User: The target is human FERM domain-containing protein 4A (FRMD4A).

Target sequence: RRCQVHLLDDRKLELLVQPKLLAKELLDLVASHFNLKEKEYFGIAFTDETGHLNWLQLDRRVLEHDFPKKSGPVVLYFCVRFYIESISYLKDNATIELFFLNAKSCIYKELIDVDSEVVFELASYILQEAKGDFSSNEVVRSDLKKLPALPTQALKEHPSLAYCEDRVIEHYKKLNGQTRGQAIVNYMSIVESLPTYGVHYYAVKDKQGIPWWLGLSYKGIFQYDYHDKVKPRKIFQWRQLENLYFREKKFSVEVHDPRRASVTRRTFGHSGIAVHTWYACPALIKSIWAMAISQHQFYLDRK

Starting nanobody, numbered sequentially along the chain: DVQLVESGGGLVQPGGSLRLSCAASGFTFSSYTVGWFRQAPGKEREFIGAIYGSGGSTYYAVSEKGRFTISRDNSKNTLYLQMNSLRPEDTAVYYCAKSEYDIIYKIGGRTYYMDVWGQGTLVTVSS

This is the structural model for those sequences.
């Protein structure tokens, strides 16, 4: 079957995938293209028929996944699946550069919530990394048209493109003499501080039908008000969790809460145990389940 | 009406064997995870093991591996616990329970959330 793997550097890898090819083998092929050794942070994703992002399971064959029923090649995305606190924990420059490319893509596609002034500062680091030191206003304006540095939402919040460009130039002038590597580190330091960075968000409902965001990361499982992806309402760290539960349209977590021991509803052997349940369509619940398990396994591997 | 009814408890000597049964009714038995728990006097309820509806995979508490075997007969809507090499510390009320879930992923913990419990059957291991 023909497959297109979209790479983080805007290139596409076109492949004829054989029925026996494992997802791990595809990931290894893509990783070798980048001389990437630290493959554990990355995955191959696709958009399913319902529009939800899913990840290839490394122990399964690529062609056994539920791709959209369309003519043409299967579209796959190589991207960061497992985020960490800081790129300073990464051992190889190839890994750091891929995290940088991934972060730039997320900011440009507006997947990360970020204030306009922060966007302008980030754009200055993109220019420093790609073009070196500031030379002139006209060169910067030309370069900003060519680079995916300014997401549409940031441009719309201000009176003109020229205003936004001038803000970027102000930040960029301060960077004179920074190396490419310093620009990457500074860019990533800012992005890593953003509250929505590194969280996989899912739209769910509770038993009463009230909508929430459920966030999954190596830190745990987070419940957010539907209108506030930034500050979680509830935090379920992995060490607090006892069990995860899955059936059809529901996903539940079981937590130990010592404070609830005095008010726990009587059940045999249950003391201080609370269960929290969320609902979504079966396809989305499957995605949440797969991500939750993989994130917990990643958490265990880093301990 | 979802019901779980345990049977097969009783007095047995140390080193003996006992098979417990749990008759299930009021739900599609084959579609749900079911399991065994026990509670010794004065102690918290302890997980023994569970068997998934899909595929029949079993999980056991680490301490019970090797002596106890969980099985199910979906044609009879019955869950079984085979206990061998019984010891006085196995004296407890044994419960079967049903999860409202098909699949459970264990992170930590020594117990599972179950939505329906049987009344229990007493096993006494004494000389």
């Amino acid at each position: 079957r023909r497959c297109q793997v979209h790479l983080l550097d805007d290139r596409k890898l076109e492949l004829l995938v054989q029925p026996k090819l494992l997802a791990k083998e595809l990931l290894d092929l893509v990783a070798s293209h980048f001389n990437l050794k630290e493959k554990e942070y990355f995955g191959i994703a696709f958009t399913d028929e319902t529009g939800h992002l899913n990840w290839l399971q490394l122990d399964r064959r690529v062609l056994e996944h539920d791709f959209p029923k369309k003519s043409g090649p299967v579209v796959l995305y190589f991207c960061v699946r497992f985020y960490i606190e800081s790129i300073s924990y990464l051992k190889d420059n190839a890994t750091i550069e891929l995290f940088f490319l991934n972060a730039k893509s997320c900011i440009y596609k507006e997947l990360i919530d970020v204030d306009s002034e922060v966007v302008f500062e980030l754009a200055s680091y993109i220019l420093q990394e790609a073009k070196g030191d500031f030379s002139s206003n006209e060169v910067v304006r030309s370069d900003l048209k060519k680079l995916p540095a300014l997401p549409t939402q940031a441009l719309k919040e201000h009176p003109s493109l020229a205003y936004c460009e001038d803000r970027v130039i102000e930040h960029y002038k301060k960077l004179n003499g920074q190396t490419r590597g310093q620009a990457i580190v500074n860019y990533m330091s800012i992005v890593e501080s953003l509250p929505t960075y590194g969280v996989h968000y899912y739209a769910v409902k509770d038993k009463q039908g009230i909508p929430w965001w459920l966030g999954l990361s190596y830190k745990g499982i987070f419940q957010y008000d539907y209108h506030d992806k930034v500050k979680p309402r509830k935090i379920f760290q992995w060490r607090q969790l006892e069990n995860l539960y899955f059936r059809e349209k529901k996903f539940s977590v079981e937590v130990h809460d010592p404070r609830r021991a005095s008010v726990t509803r009587r059940t045999f052997g249950h003391s201080g145990i609370a269960v929290h349940t969320w609902y979504a369509c079966p396809a989305l619940i499957k995605s949440i389940w797969a991500m939750a398990i993989s994130q917990h396994q990643f958490y265990l591997d880093r301990k | 009406d979802v019901q779980l009814v345990e049977s097969g408890g009783g007095l047995v000597q140390p080193g003996g064997s006992l098979r417990l049964s749990c008759a299930a009714s009021g739900f599609t038995f084959s579609s749900y995870t079911v399991g065994w728990f026990r509670q010794a006097p004065g102690k918290e309820r302890e997980f023994i093991g569970a068997i998934y509806g899909s595929g029949g995979s079993t999980y056991y508490a680490v301490s019970e591996k090797g002596r106890f075997t969980i099985s199910r007969d979906n044609s009879k809507n019955t869950l079984y616990l085979q206990m061998n090499s019984l010891r006085p510390e196995d004296t407890a009320v044994y419960y079967c329970a049903k999860s409202e879930y098909d699949i459970i992923y264990k992170i930590g913990g020594r117990t599972y959330y179950m939505d329906v419990w049987g009344q229990g059957t007493l096993v006494t291991v004494s000389s």

Reply: All structures and binding outcomes discussed here are computed predictions, not measurements.

User: What does Y32A+Y105I+I107N do to the binder?

Reply: Tyr32 in CDR1 and Tyr105 and Ile107 in CDR3 have no assignable contacts, because the starting nanobody cannot be placed reliably on the target. The design scores just as poorly and also lacks a clear placement. The start remains the reference, meaning the best design so far.

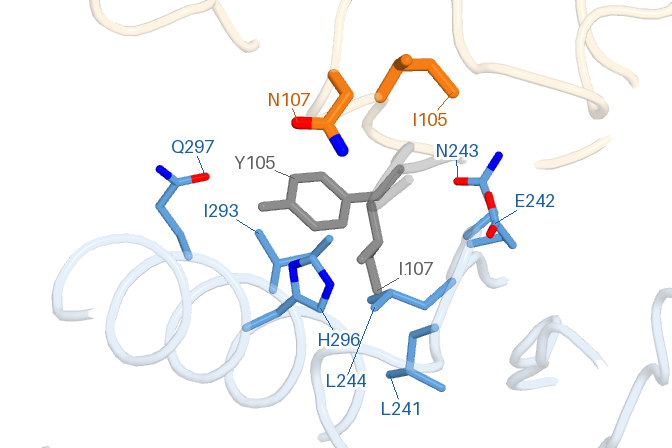
Y105I+I107N near target Glu242, Leu244 and His296, with old side chains gray, new ones orange and target residues blue. These views use one predicted model apiece and draw its polar contacts as dashes; the discussion ignores those that don't recur across predictions.

User: What about F27R+T33V+Y52S?

Reply: Phe27 and Thr33 in CDR1 and Tyr52 in CDR2 likewise have no defined partners. Predicted affinity rises, and this becomes the reference. The binder now adopts a defined pose, yet none of the new residues touches the target consistently, so their contacts do not explain the gain.

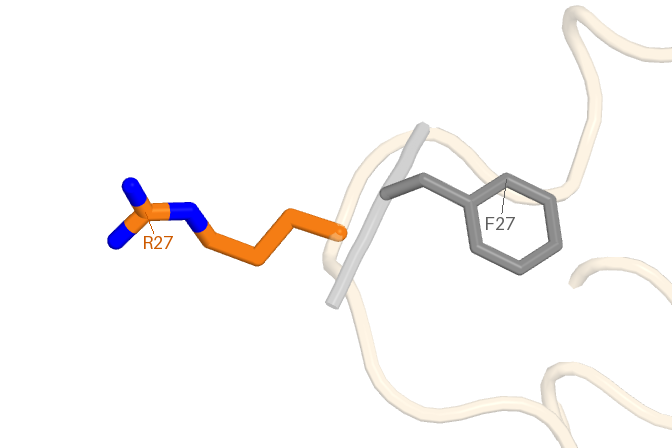
F27R, with the old binder laid onto the new pose and no target residue close enough to draw.

User: How does Y101M+Y105H+I107Q fare?

Reply: In CDR3, Tyr101 lies against target Tyr245, Phe246 and Lys250 and hydrogen-bonds to Ser252. Binder Tyr105 contacts target Leu244, Trp289, Ile293 and His296, while Ile107 nestles among target Trp238, Leu241, Leu244 and His296. The design scores far below the reference and loses its reliable placement. More polar side chains probably suit these largely hydrophobic surfaces poorly, though no single substitution can be blamed.

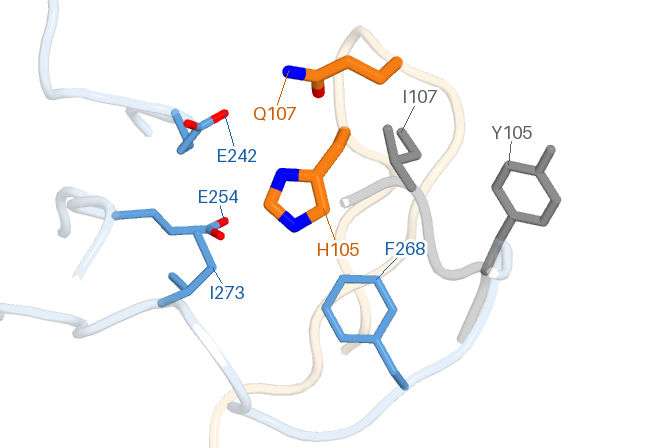
Y105H+I107Q with target Glu242, Glu254, Phe268 and Ile273, the old binder overlaid on the new pose.

User: And S31W+D102I+I107M+G109S+T111Q?

Reply: Besides Ile107, this changes residues that hydrogen-bond through their backbones: binder Ser31, Asp102, Gly109 and Thr111, to target Arg247, Phe246, Glu242 and Asn243 respectively. The combination is computed to be strongly unfavorable and is dropped. No dependable pose remains, perhaps because the new side chains disturb the loop shape those bonds need.

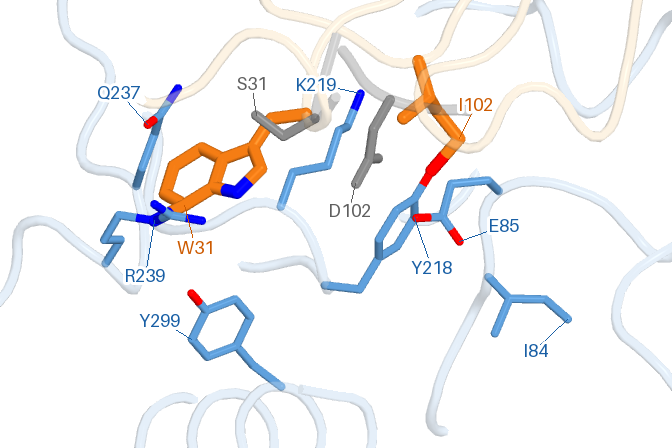
S31W+D102I with target residues including Tyr218, Lys219 and Arg239, the old binder overlaid on the new pose.

User: What happens with R27F+S31D+V33I+K98R+Y112L?

Reply: Binder Ser31 bonds to target Arg247, and Tyr112 in CDR3 rests on target Asn243. The other three make no lasting contact. This set is expected to help and becomes the reference. Asp31 adds a salt bridge to Arg247, and Leu112 lies against target Tyr245. Elsewhere, binder Gln39 meets target Phe268, and binder Arg110 forms a salt bridge with target Glu242. Both charge pairing and hydrophobic packing may contribute.

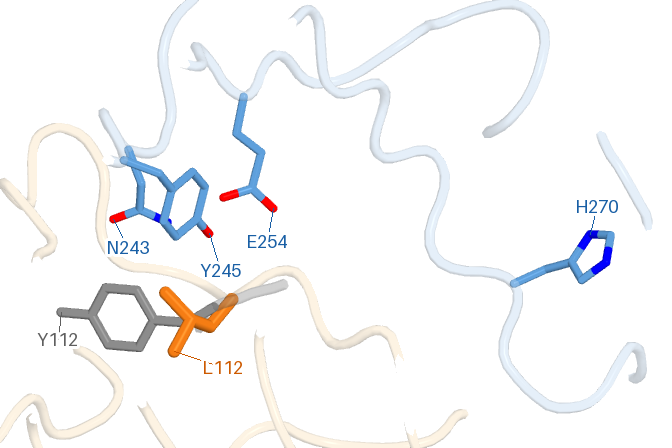
Y112L beside target Asn243, Tyr245, Glu254 and His270.

User: How does I104F+K106S+I107T compare?

Reply: Binder Ile104 sits on target Asn243 and Tyr245, Lys106 only grazes target Glu242 and Asn243, and Ile107 occupies its hydrophobic site. The design is predicted to be neutral, so the reference stays. Phe104 keeps Tyr245, and Ser106 hydrogen-bonds to Asn243. Thr107 gives up much of the hydrophobic packing but bonds to the backbone of target Leu241 and Glu242. New polar contacts may offset that loss and the loss of framework packing against target Phe268.

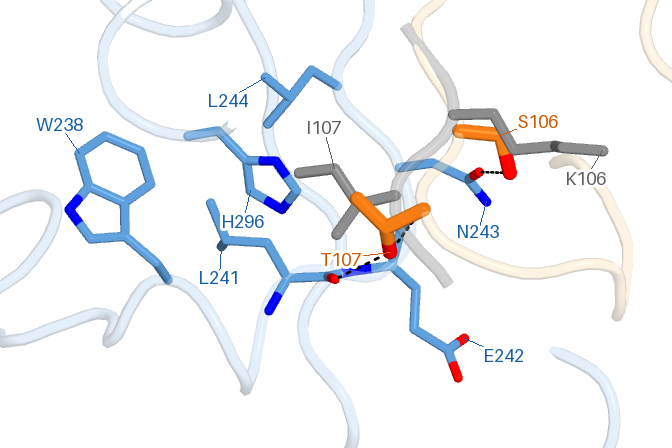
K106S+I107T among target Trp238, Leu241, Glu242, Asn243, Leu244 and His296.

User: What does I104W+I107H give?

Reply: These isoleucines cover target Asn243 and Tyr245, and the site between target Trp238 and His296, respectively. Predicted affinity falls sharply, and the binder can no longer be positioned with confidence. One or both rings may fit poorly where an isoleucine sits, but the pair cannot tell us which.

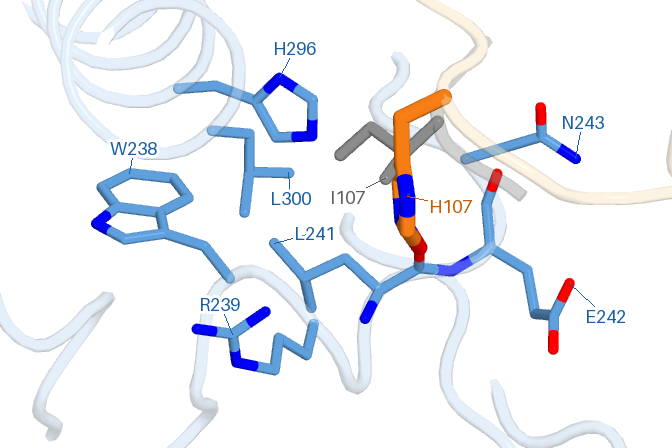
I107H near target Trp238, Leu241, His296 and Leu300.

User: What about D31S+R98K+I104L?

Reply: Binder Asp31 has the salt bridge to target Arg247, Arg98 has no stable partner, and Ile104 touches target Asn243 and Tyr245. The design scores slightly above the reference and replaces it. Leu104 keeps the same neighbors, Ser31 retains only the backbone bond, and Lys98 stays out of steady contact. The Gln39 contact and a Gly109 backbone bond also disappear, so the contacts do not account for this small gain.

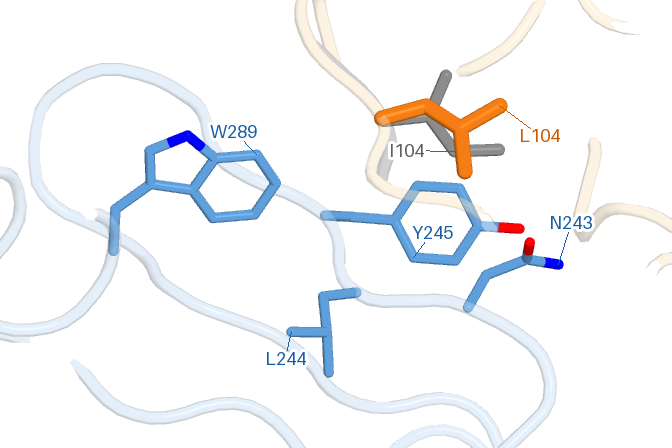
I104L with target Asn243, Leu244, Tyr245 and Trp289.

User: And L104I+T111F?

Reply: Binder Leu104 rests on target Asn243 and Tyr245, while Thr111 touches target Ile273 and bonds through its backbone to Asn243. Predicted affinity is about unchanged, and the reference stands. Both positions keep their partners, Phe111 also reaches target Glu242, and binder Gly108 and Gly109 gain backbone bonds. Extra contacts evidently need not improve a prediction.

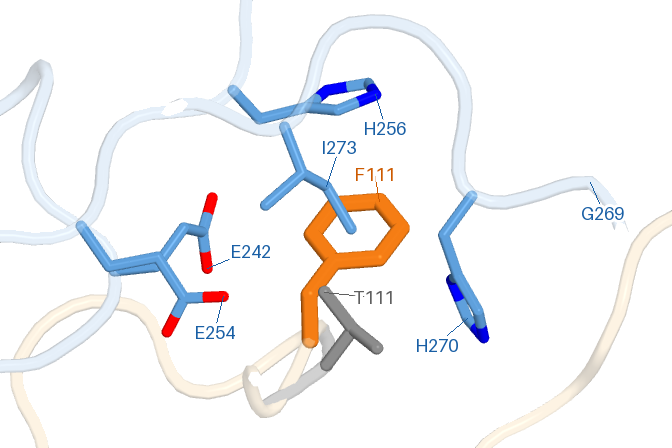
T111F near target Glu242, His256, His270 and Ile273.

User: How does Y105L+I107R+G108I+Y113H do?

Reply: Binder Tyr105 and Ile107 cover the surface around target Leu244 and His296, and Gly108 pairs with the backbone of target Glu242. Binder Tyr113 lies against target Tyr245, His270 and Val275. The design is predicted to be highly deleterious, with no credible pose. Putting a charged arginine into a hydrophobic site is one plausible cause, although the lost tyrosines or the bulk at 108 could also matter.

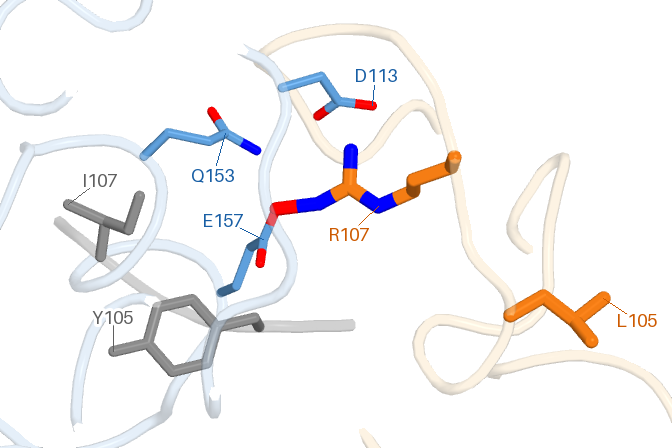
Y105L+I107R with target Asp113, Gln153 and Glu157, the old binder overlaid on the new pose.

User: What comes of D102E+I103Y+L104I+Y105F+V116R?

Reply: All are in CDR3. Asp102 forms a salt bridge with target Arg247, Ile103 touches target Phe246 and Trp289, and Leu104 touches target Asn243 and Tyr245. Tyr105 hydrogen-bonds to target His296 within its hydrophobic patch, and Val116 has no regular contact.

The set is computed to be favorable and becomes the reference. Glu102 still touches Arg247 without the salt bridge, and pairs with the Phe246 backbone. Tyr103 and Ile104 keep their predecessors' partners, Phe105 keeps the packing without the His296 bond, and Arg116 finds no steady partner. Binder Gly109 regains its backbone pairing, while Ser31 loses its bond. A ring at 103 may cover the target's aromatic residues better, but its effect is not isolated.

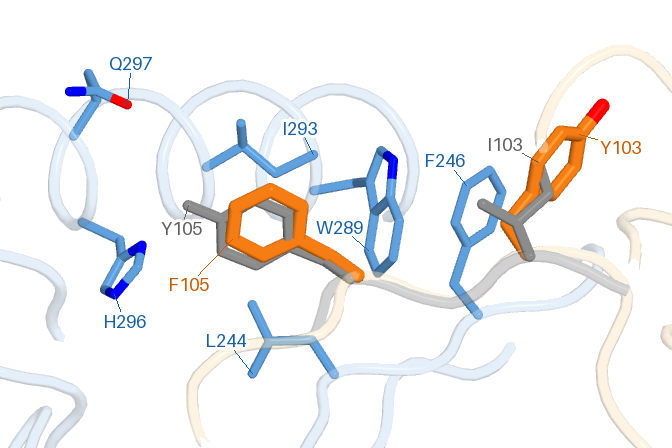
I103Y+Y105F against target Leu244, Phe246, Trp289, Ile293 and His296.

User: What about E102D+F105Y+Y113L?

Reply: Binder Glu102 contacts target Phe246 and Arg247, Phe105 lies by target Trp289 and His296, and Tyr113 spans target Tyr245, His270 and Val275. The design scores about level with the reference and is not carried forward. The Arg247 salt bridge and His296 hydrogen bond return, while Leu113 loses His270. Either those polar bonds add little, or the smaller side chain at 113 cancels their benefit.

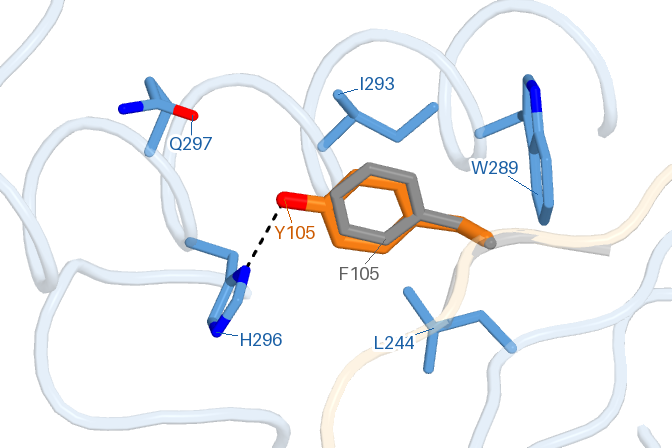
F105Y beside target Leu244, Trp289, Ile293, His296 and Gln297.

User: What does G108T do?

Reply: Binder Gly108 pairs with the backbone of target Glu242. The substitution is expected neither to help nor to hurt, so the reference keeps glycine. Thr108 preserves that pairing, touches target Arg239 and bonds to target Leu241. Binder Glu44 gains a salt bridge to target Arg266, while Gly109 loses a bond to Glu242. There seems to be room here for a small side chain, without a net reward.

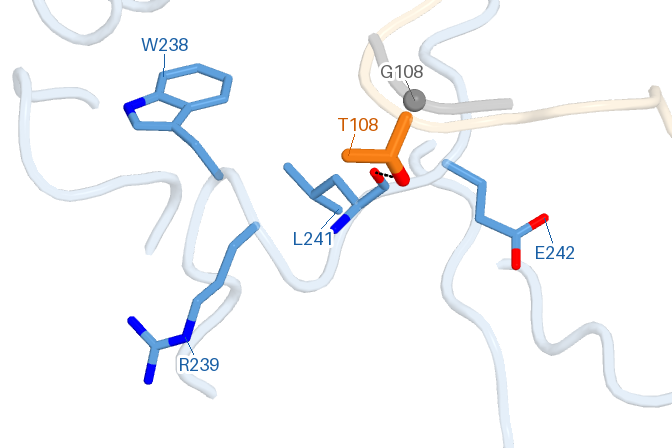
G108T near target Trp238, Arg239, Leu241 and Glu242.

User: And I107H?

Reply: Binder Ile107 fits against target Trp238, Leu241, Leu244 and His296, and pairs with the backbone of target Glu242. Predicted affinity falls steeply, and no trustworthy pose survives. This time the effect belongs to one substitution. Since a design with threonine is tolerated, polarity alone is an unlikely explanation. The site may prefer a compact, beta-branched side chain to histidine's ring.

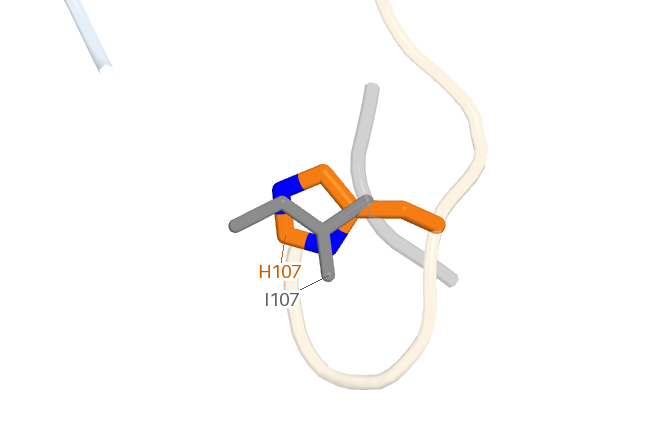
I107H, with the old binder laid onto the new pose and no target residue near enough to show.

User: Which design is best overall?

Reply: The one produced by D102E+I103Y+L104I+Y105F+V116R scores far above the start, although its predicted interface is only moderately confident. Its net change from the start is T33I+Y52S+D102E+I103Y+Y105F+Y112L+V116R.

Its sequence: DVQLVESGGGLVQPGGSLRLSCAASGFTFSSYIVGWFRQAPGKEREFIGAISGSGGSTYYAVSEKGRFTISRDNSKNTLYLQMNSLRPEDTAVYYCAKSEYEYIFKIGGRTLYMDRWGQGTLVTVSS

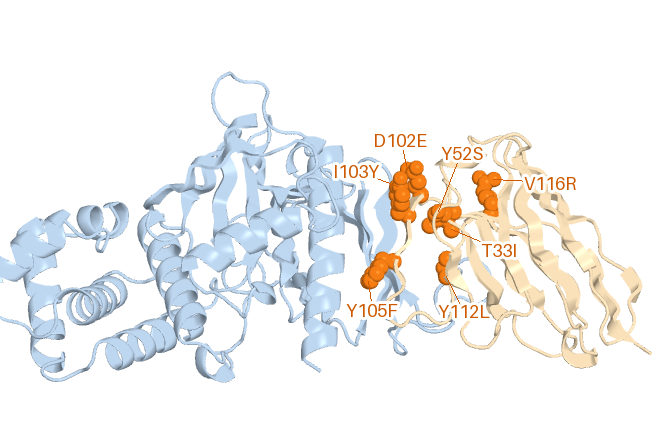
The whole final complex, with the target pale blue, the binder pale orange and side chains that differ from the start as orange spheres.

User: What does this target want from a binder?

Reply: The predictions favor a CDR3 that pairs its backbone with target Glu242, Leu244 and Phe246 and covers the neighboring hydrophobic surfaces. Aromatic residues at binder 101, 103, 105 and 113 supply much of that cover, with phenylalanine or tyrosine both acceptable at 105. Isoleucine or leucine suits 104. At 107, isoleucine fills the site by target Trp238, and threonine is tolerated in one combination. Around this core, binder Glu100 pairs with target Lys250, and framework Arg45 and Trp117 contact target Phe268.

The predictions most clearly disfavor histidine at 107. Glutamine, methionine and arginine there are also suspect, as are histidine and leucine at 105, though these appear only alongside other substitutions. Overall, they favor preserving the loop's backbone pairing and hydrophobic fit over simply adding hydrogen bonds or salt bridges.